Target: limonene-1,2-epoxide hydrolase from Neptunomonas, sequence: MKASETLEEYIRFFNTLEQGLNNGALERLTHANMRFSDPFNDVQGREQVTAVLTHFVKQVKAPHFNVLHIAWDQQVCLLRWDFSGELPKIGQWSFPGVSEIHFNDEGLITLHQDHWDASQFFYQKLPIIGPVLRWIRKQAQPA
Starting binder, a nanobody numbered sequentially along the chain shown: QVQLVESGGGLVQPGRSLRLSCAASGYTFKFADMAWYRQAPGKQRELVASITFLDTTKYADSVKGRFTISRDNGKNTVYLQMNSLKPEDTAVYYCNVGSGRYWGQGTQVTVSS

Predicted complex (target, then binder):
């Protein structure tokens, strides 16, 4: 399978996570020793990745990734997306991000790394520590 | 650069139909959510219809059963079929991608006797 075909199915998988985690989609699209990382996680092995994504769909209601731009450098792909969803205590939760995705010669995903600003879009929204972090961020801004 | 170009607006009598088109470029169309918004004079811009890349649609209550959003990934185009038009549908209609990030310049729809 070509990497571009795997990518299209992977984007579909991330927008149908509950079904895809139960129908073998991840097993078809990824290498067994895939690495996944984001601001909260850094795991290796498809079983560990499944656990992270399963936890994600339990915590986040109606997760959606709106992919706008795709850039390829050989077997590496960058996806520019807007995420939206709902967290129980925060409510509507949205932010821009980028996924870095690597493929092997068989077109299987071997690495998926998400890059987004957890300080601005998660930690600064928490009670108590959020106001402190917002004050710190303000000190880095022009007067 | 992302470009969205609306067309198909005009002046029509109540009860008639119009089909709006939005030609899109500068992004990966087939994976993006698309939407139509409208803005009447003196009012805030409001969502009319949206469609996800998986073809899931949503409509404002005021247009349900009358308007249909669709997309053609082969032509990089999103459509709004507007049937049974009413004077309150008079507005500038805008095409949108990126959850409000990118907008077209709009097309005027006027429904009047």

Every structure and every effect on binding below is computed, presumably a reasonable guess from a structure prediction model, and none of it has been measured.

## Positions 27 and 53

The first variant carries two replacements: Tyr27 to Gln in CDR1 and Phe53 to Trp in CDR2. In the starting binder, Tyr27 only grazes the target's Leu68 and His69, while Phe53 lies against the target's Ile11, Arg12 and Asn15. For a report that needs a short answer, what is the expected effect of the pair on binding?

Prediction: expected to enhance binding, plainly. The variant becomes the parent sequence. Gln27 now hydrogen-bonds to His69 and to the backbone of Leu68. Trp53 keeps all three of Phe53's neighbors, and its side chain adds a hydrogen bond to the backbone of Phe65. A likely reason is that Trp pairs a larger aromatic surface with a polar group, though the two replacements can't yet be told apart.

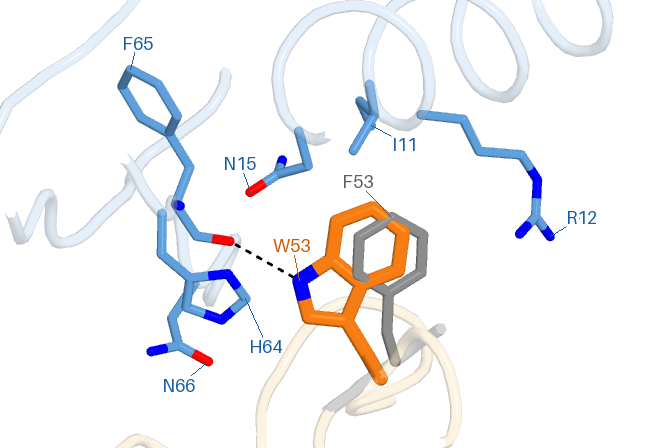
Phe53 to Trp, with the old side chain in gray, the new one in orange and the target's Ile11, Arg12, Asn15, His64, Phe65 and Asn66 in blue. In every panel, a dashed line is a polar contact in that particular model; the discussion ignores those that don't recur across predictions.

## Position 53

Now Trp53 to Tyr, alone. In the parent sequence, Trp53 covers the target's Ile11, Arg12 and Asn15 and bonds to the backbone of Phe65. Would this replacement help or hurt the interaction?

Prediction: hurt, plainly, so Trp53 stays. Tyr53 still rests on Ile11 and Asn15, but its hydrogen bond moves to the backbone of Arg12 and the one to Phe65 is gone. Leu54 picks up some contact with Arg12. The inference is that Tyr, aromatic and polar but smaller, fills this site less well.

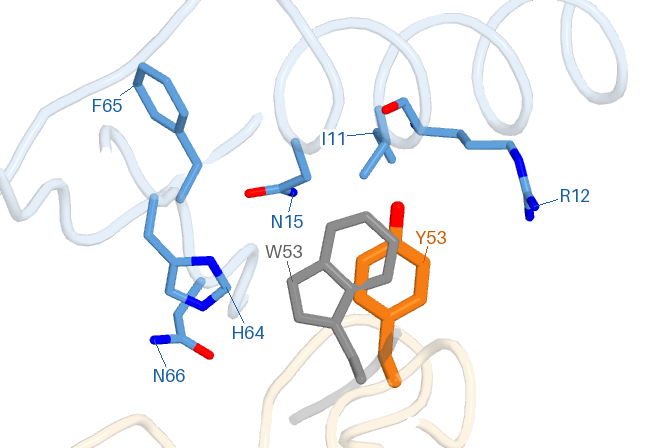
Trp53 to Tyr, beside the target's Ile11, Arg12, Asn15, His64, Phe65 and Asn66.

## Positions 28 and 33

Two CDR1 replacements come together: Thr28 to Pro and Asp33 to Asn. Thr28 has only a marginal contact with the target's Leu68. Asp33 does more: it hydrogen-bonds to His64, lies against His64 and Asn66, and bonds to Asn66 through its own backbone. Where does this variant stand relative to the parent sequence?

Prediction: far behind it, and the parent sequence is kept. Neither new residue can be placed with confidence, so there are no new contacts to read. Losing Asp33's negative charge beside His64 may contribute, as may the rigidity of Pro, but the pair doesn't show which matters.

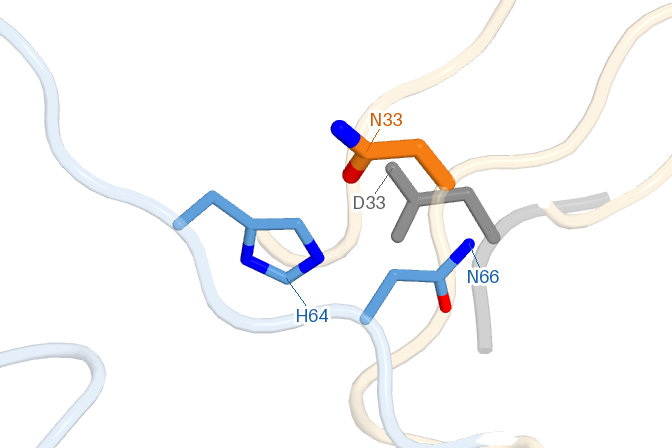
Asp33 to Asn, beside the target's His64 and Asn66.

## Positions 31 and 54

Phe31 to Trp in CDR1 is joined by Leu54 to Phe in CDR2. Phe31 nestles among the target's Glu8, Ile11, Val67 and Ile70, and its backbone pairs with that of Val67. Leu54 lightly touches Arg12, Asn15 and Thr16. If tighter binding is the goal, is this variant worth synthesizing?

Prediction: no, it probably binds much worse, and neither replacement is adopted. Yet Trp31 keeps every contact Phe31 had, and Phe54 settles against Asn15 and His64. The contacts therefore don't explain the drop. Added bulk is a possible culprit, at either position or both.

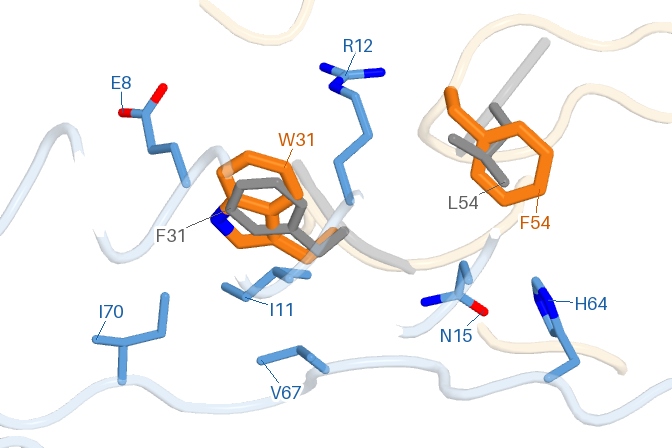
Phe31 to Trp and Leu54 to Phe, beside the target's Glu8, Ile11, Arg12, Asn15, His64, Val67 and Ile70.

## Position 31, a smaller side chain

Here Phe31 to Leu is made alone. The residue replaced is the same CDR1 Phe, surrounded by the target's Glu8, Ile11, Val67 and Ile70 and paired with Val67 through its backbone. Does this replacement favour or disfavour binding?

Prediction: it disfavours binding, strongly, and Phe31 remains. The model offers no dependable placement for Leu31. Since Leu is also greasy, the inference is that hydrophobicity alone isn't enough here, and that the larger aromatic ring matters.

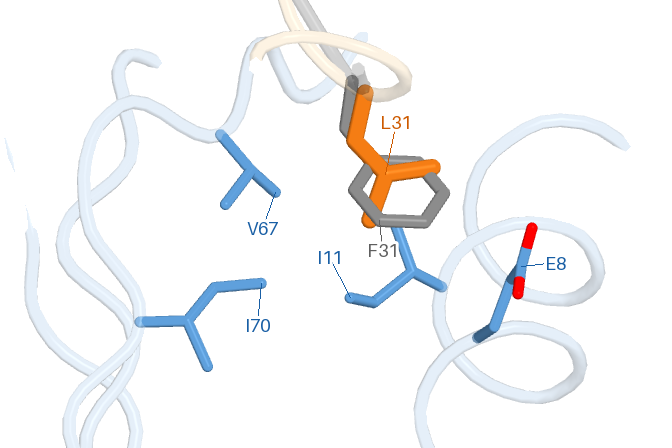
Phe31 to Leu, beside the target's Glu8, Ile11, Val67 and Ile70.

## Position 31, no side chain

Phe31 to Gly goes further, removing the whole side chain that meets Glu8, Ile11, Val67 and Ile70 on the target. Is there any binding benefit?

Prediction: none; it's a serious liability, and the parent sequence stands. Gly31 has no trustworthy position against the target either. The simplest inference is that without a side chain, nothing is left to cover this mostly hydrophobic patch.

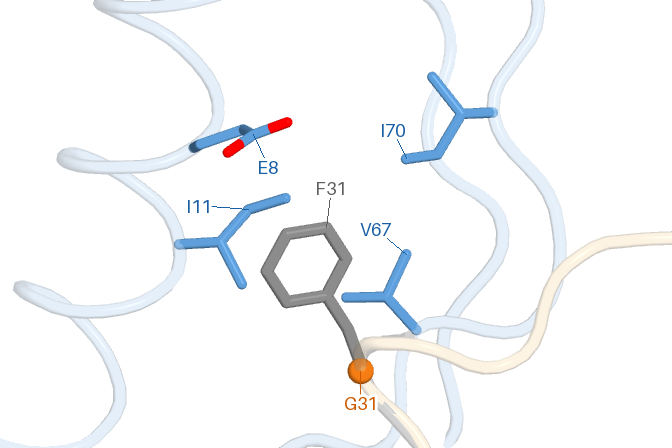
Phe31 to Gly, the variant laid onto the earlier design's pose, with the target's Glu8, Ile11, Val67 and Ile70.

## Position 102

Tyr102 to Phe, in CDR3, takes away a single hydroxyl group. In the parent sequence, Tyr102 makes just a slight contact with the target's His69. What effect on binding should a brief report give?

Prediction: expected to have no real effect. The parent sequence is left as it was. Phe102 makes an equally slight contact, now with Leu68. The hydroxyl formed no listed bond to the target, which probably explains why its removal costs little.

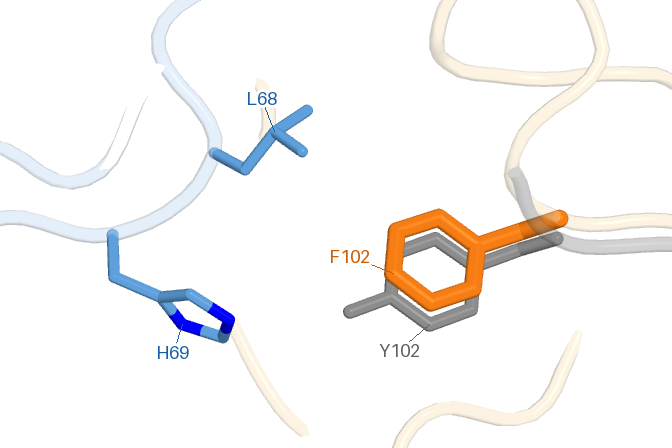
Tyr102 to Phe, beside the target's Leu68 and His69.

## Position 33, no side chain

Asp33 to Gly is tried alone. Asp33 hydrogen-bonds to the target's His64, touches His64 and Asn66, and adds a backbone bond to Asn66. Would removing its side chain help or hurt?

Prediction: hurt, and badly, so Asp33 stays. Gly33 has no reliable placement. With nothing else changed, the loss belongs to this position. The likely reason is that Gly has neither the charge nor the polar group that Asp33 presents to His64.

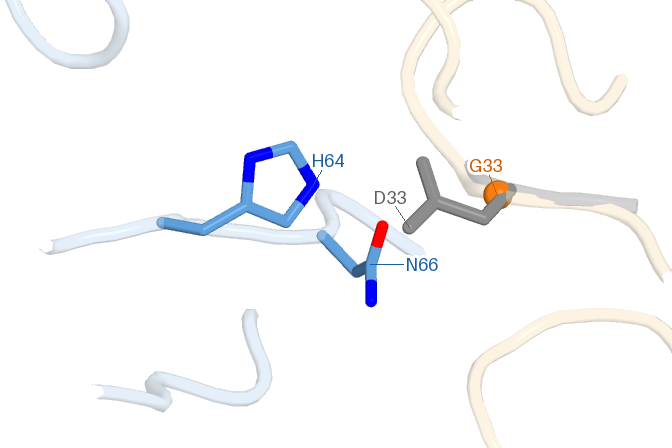
Asp33 to Gly, beside the target's His64 and Asn66.

## Position 27, Tyr again

Gln27 to Tyr restores the starting residue, this time with Trp53 in place. Gln27 hydrogen-bonds to the target's His69 and to the backbone of Leu68, and it also lies against His69. Where does the variant stand relative to the parent sequence?

Prediction: plainly ahead of it, and it becomes the new parent sequence. Tyr27 gives up both hydrogen bonds and rests on Leu68. Nearby, Thr28 pairs with Leu68 through its backbone and reaches Ile70, and Asp33 gains a hydrogen bond to Asn66, while Ser99 loses one there. Perhaps an aromatic ring simply suits greasy Leu68 better than a polar amide does.

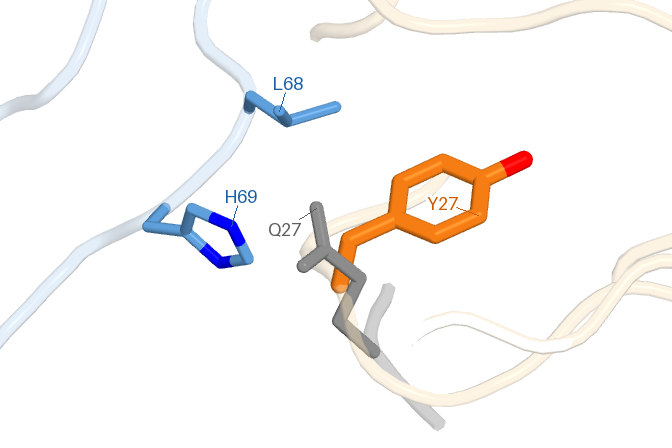
Gln27 to Tyr, beside the target's Leu68 and His69.

## Positions 27 and 99

Tyr27 to Met is paired with Ser99 to Thr in CDR3. Tyr27 sits against the target's Leu68, and Ser99 hydrogen-bonds to Asp82. Is this variant worth synthesizing for tighter binding?

Prediction: no, it probably binds far worse; both original residues stay. Thr99 keeps the bond to Asp82, but Met27 makes only faint contact with Leu68 and His69. Elsewhere, Asp33 loses its bond to Asn66 and Trp53 its bond to the Phe65 backbone. Loss of the aromatic ring at 27 is a plausible cause, but the pair leaves it unproven.

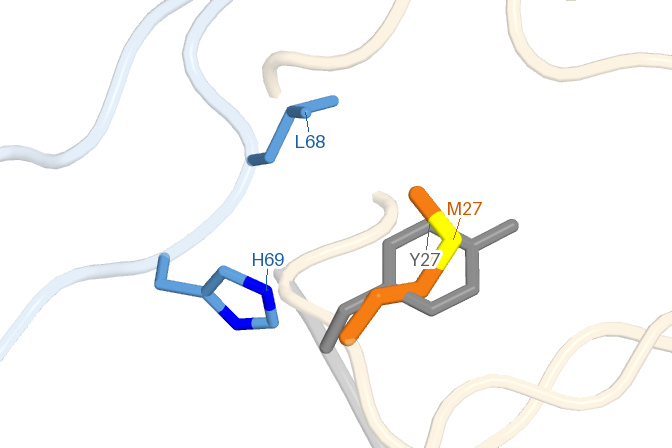
Tyr27 to Met, beside the target's Leu68 and His69.

## Positions 33 and 53

Asp33 to Thr comes with Trp53 to Tyr. Asp33 bonds to the target's His64 and Asn66. Trp53 covers Ile11, Arg12, Asn15 and now Asn66, and holds the Phe65 backbone. Does the pair favour or disfavour binding?

Prediction: it disfavours binding, strongly, and the parent sequence is unchanged. Thr33 still bonds to His64 but no longer lies against it or Asn66. Tyr53 bonds to the backbones of Ile11 and Arg12 instead of Phe65. Thr lacks Asp's charge and Tyr lacks Trp's size; either could be costly.

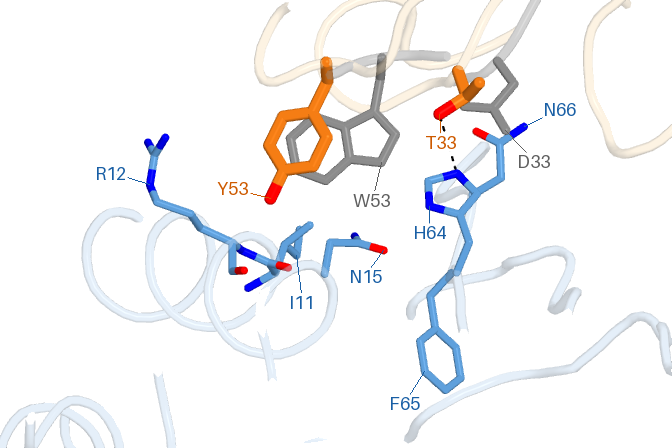
Trp53 to Tyr and Asp33 to Thr, beside the target's Ile11, Arg12, Asn15, His64, Phe65 and Asn66.

## Position 99

Ser99 to Gly, alone, removes the CDR3 side chain that hydrogen-bonds to the target's Asp82. Any binding benefit?

Prediction: none, and a large loss is expected, so Ser99 is retained. Gly99 has no lasting contact with the target. Tyr27 also lets go of Leu68, and Trp53 of Asn66. The inference is that Asp82 needs a polar partner, which Gly can't supply.

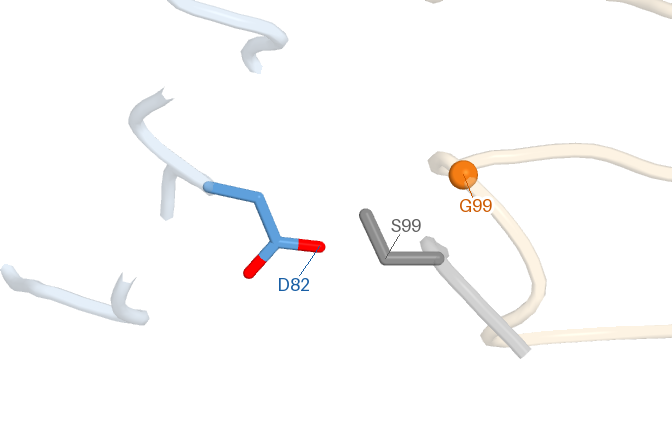
Ser99 to Gly, beside the target's Asp82.

## Positions 28 and 31

Thr28 to Ile and Phe31 to Tyr change CDR1 together. Thr28 pairs with the target's Leu68 through its backbone and touches Ile70; Phe31 fills the space among Glu8, Ile11, Val67 and Ile70. In brief, what is the expected effect on binding?

Prediction: expected to diminish it greatly, and neither replacement is carried forward. Ile28 keeps its backbone pairing and gains contact with Leu68 and His69, while Tyr31 keeps all of Phe31's contacts. The losses lie elsewhere, including Ser99's bond to Asp82. Tyr's added hydroxyl may be unwelcome in a greasy setting, but the contacts don't settle it.

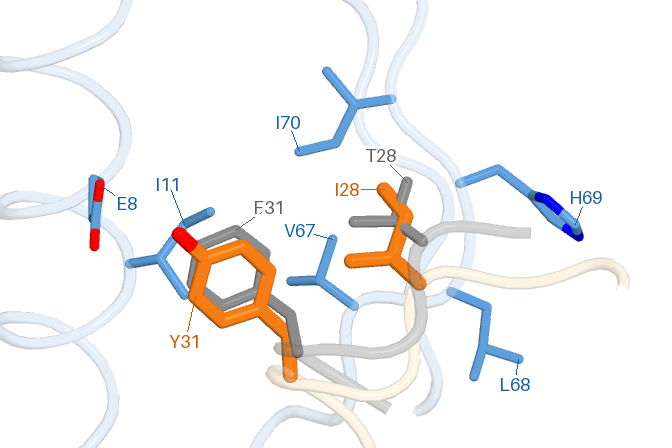
Phe31 to Tyr and Thr28 to Ile, beside the target's Glu8, Ile11, Val67, Leu68, His69 and Ile70.

## Positions 31 and 33

Phe31 to Asn is combined with Asp33 to Gln. The first replaces the ring set among the target's Glu8, Ile11, Val67 and Ile70; the second replaces the acid that bonds to His64 and Asn66. Help or hurt?

Prediction: hurt, severely, so Phe31 and Asp33 both stay. Neither new side chain is placed with confidence. Asn is small and polar where the target is mostly hydrophobic, and Gln has no charge to offer His64. Both probably matter, in unknown shares.

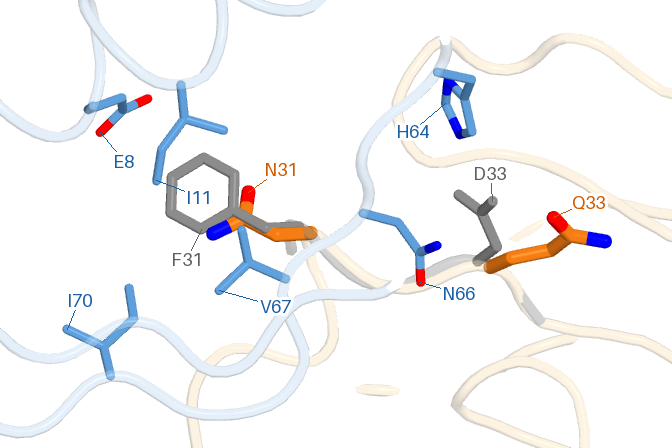
Phe31 to Asn and Asp33 to Gln, the variant laid onto the earlier design's pose, with the target's Glu8, Ile11, His64, Asn66, Val67 and Ile70.

## Position 53, with Tyr27 present

Trp53 to Tyr returns alone, now that the parent sequence has Tyr27. Trp53 touches the target's Ile11, Arg12, Asn15 and Asn66 and bonds to the Phe65 backbone. Where does this variant stand?

Prediction: far behind the parent sequence, which keeps Trp53. Tyr53 rests only on Ile11 and Asn15, with bonds to the backbones of Ile11 and Arg12. Phe31 loses its backbone pairing with Val67, and Asp33 its bond to Asn66. Again, the smaller ring seems to be a poor substitute.

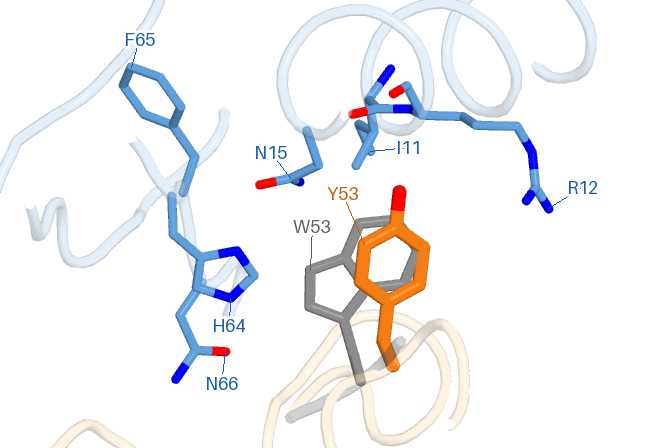
Trp53 to Tyr with Tyr27 present, beside the target's Ile11, Arg12, Asn15, His64, Phe65 and Asn66.

## Positions 33 and 53, another pair

Asp33 to Asn accompanies Trp53 to Tyr. The residues replaced are the acid bonded to the target's His64 and Asn66, and the ring covering Ile11, Arg12, Asn15 and Asn66. Is this worth synthesizing?

Prediction: no, it probably binds far worse, and the parent sequence holds. Asn33 keeps its bond to His64, but Tyr53 now touches only Asn15 and bonds to the Arg12 backbone. Tyr53 alone already carries a large predicted loss, so what Asn33 adds is unclear.

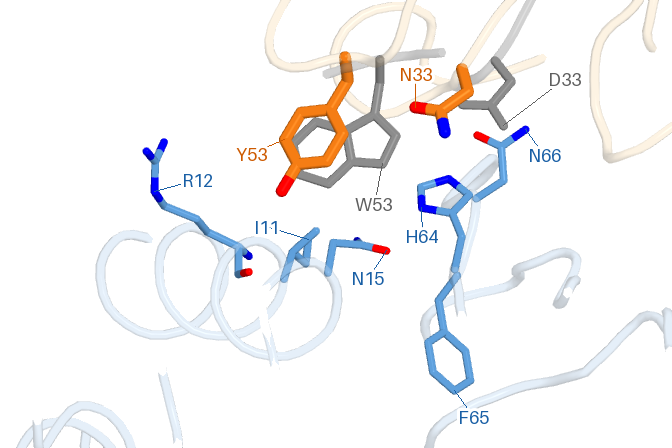
Trp53 to Tyr and Asp33 to Asn, beside the target's Ile11, Arg12, Asn15, His64, Phe65 and Asn66.

## Position 26

Gly26 to Ser sits at the start of CDR1, where Gly26 just brushes the target's His69. Does this replacement favour or disfavour binding?

Prediction: it disfavours binding, plainly, and Gly26 stays. Ser26 makes no steady contact. Its neighbors shift: Tyr27 moves from Leu68 to His69, and Thr28 loses both its backbone pairing with Leu68 and its contact with Ile70. Even a small added side chain may disturb this stretch.

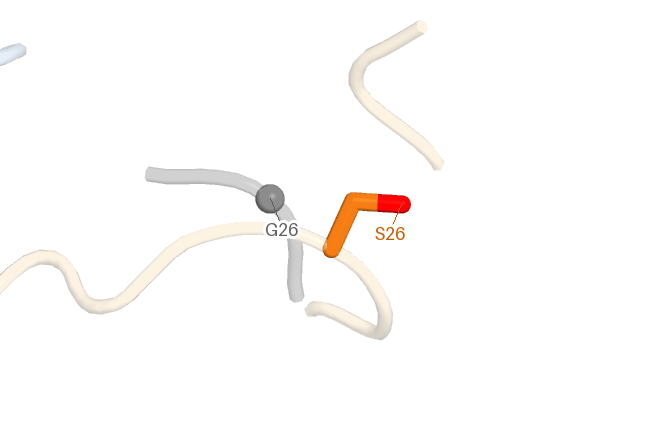
Gly26 to Ser, with no target residue close enough to be drawn.

## Positions 53 and 99

Trp53 to Phe joins Ser99 to Asn. Trp53 spans the target's Ile11, Arg12, Asn15 and Asn66 and bonds to the Phe65 backbone; Ser99 bonds to Asp82. Any binding benefit?

Prediction: none; the pair is a heavy liability, and neither replacement is kept. Phe53 still covers Ile11, Arg12 and Asn15 but can't make Trp's hydrogen bond. Asn99 barely meets Asn66 and Asp82. Either loss could matter, and the pair doesn't divide the blame.

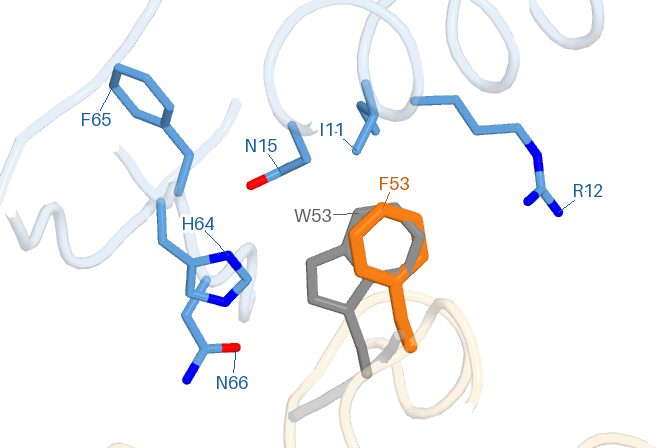
Trp53 to Phe, beside the target's Ile11, Arg12, Asn15, His64, Phe65 and Asn66.

## The best design

The overall best is the parent sequence with Tyr27 and Trp53, predicted to bind far better than the starting binder. Because Tyr27 was there at the start, the two differ only by Phe53 to Trp, which isolates the credit for that gain.

Best design: QVQLVESGGGLVQPGRSLRLSCAASGYTFKFADMAWYRQAPGKQRELVASITWLDTTKYADSVKGRFTISRDNGKNTVYLQMNSLKPEDTAVYYCNVGSGRYWGQGTQVTVSS

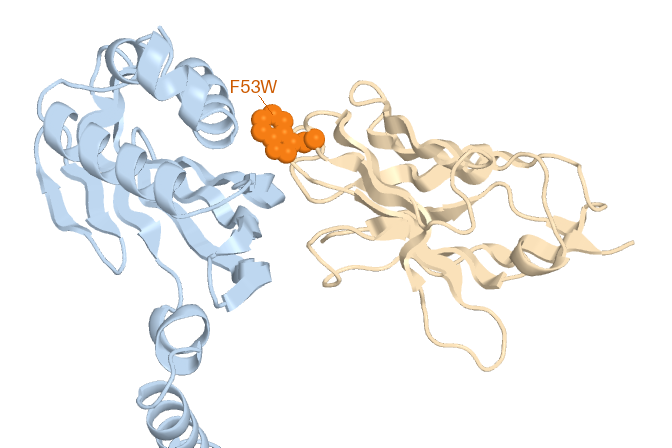
The whole final complex, with the target in pale blue, the binder in pale orange and the side chain that differs from the start shown as orange spheres.

## What this target wants from a binder

The predictions favor Trp at 53, where a large aromatic side chain spans Ile11, Arg12 and Asn15 and bonds to the Phe65 backbone. Tyr falls short there in every variant, and Phe is the weaker starting choice.

At 31 they favor Phe against Ile11, Val67 and Ile70. Leu and Gly fail alone; Trp, Tyr and Asn fail only in pairs, so their own cost is less certain. At 33, keep Asp facing His64 and Asn66: Gly fails alone, while Asn, Thr and Gln were tested only in company.

Position 99 wants a small polar side chain for Asp82. Ser serves and Gly doesn't, while Thr and Asn remain unresolved. At 27, Tyr against Leu68 is favored over Gln, and probably over Met. Gly26 is best left alone, and position 102 tolerates Tyr or Phe.

Lys30, which forms a salt bridge with Glu8, was never varied, nor was Arg101, whose positive charge lies close to the target's Arg80. Adding more positive charge near Arg80 looks unwise on general grounds. Above all, similar contacts don't guarantee similar predicted binding, as the variants at 31 show.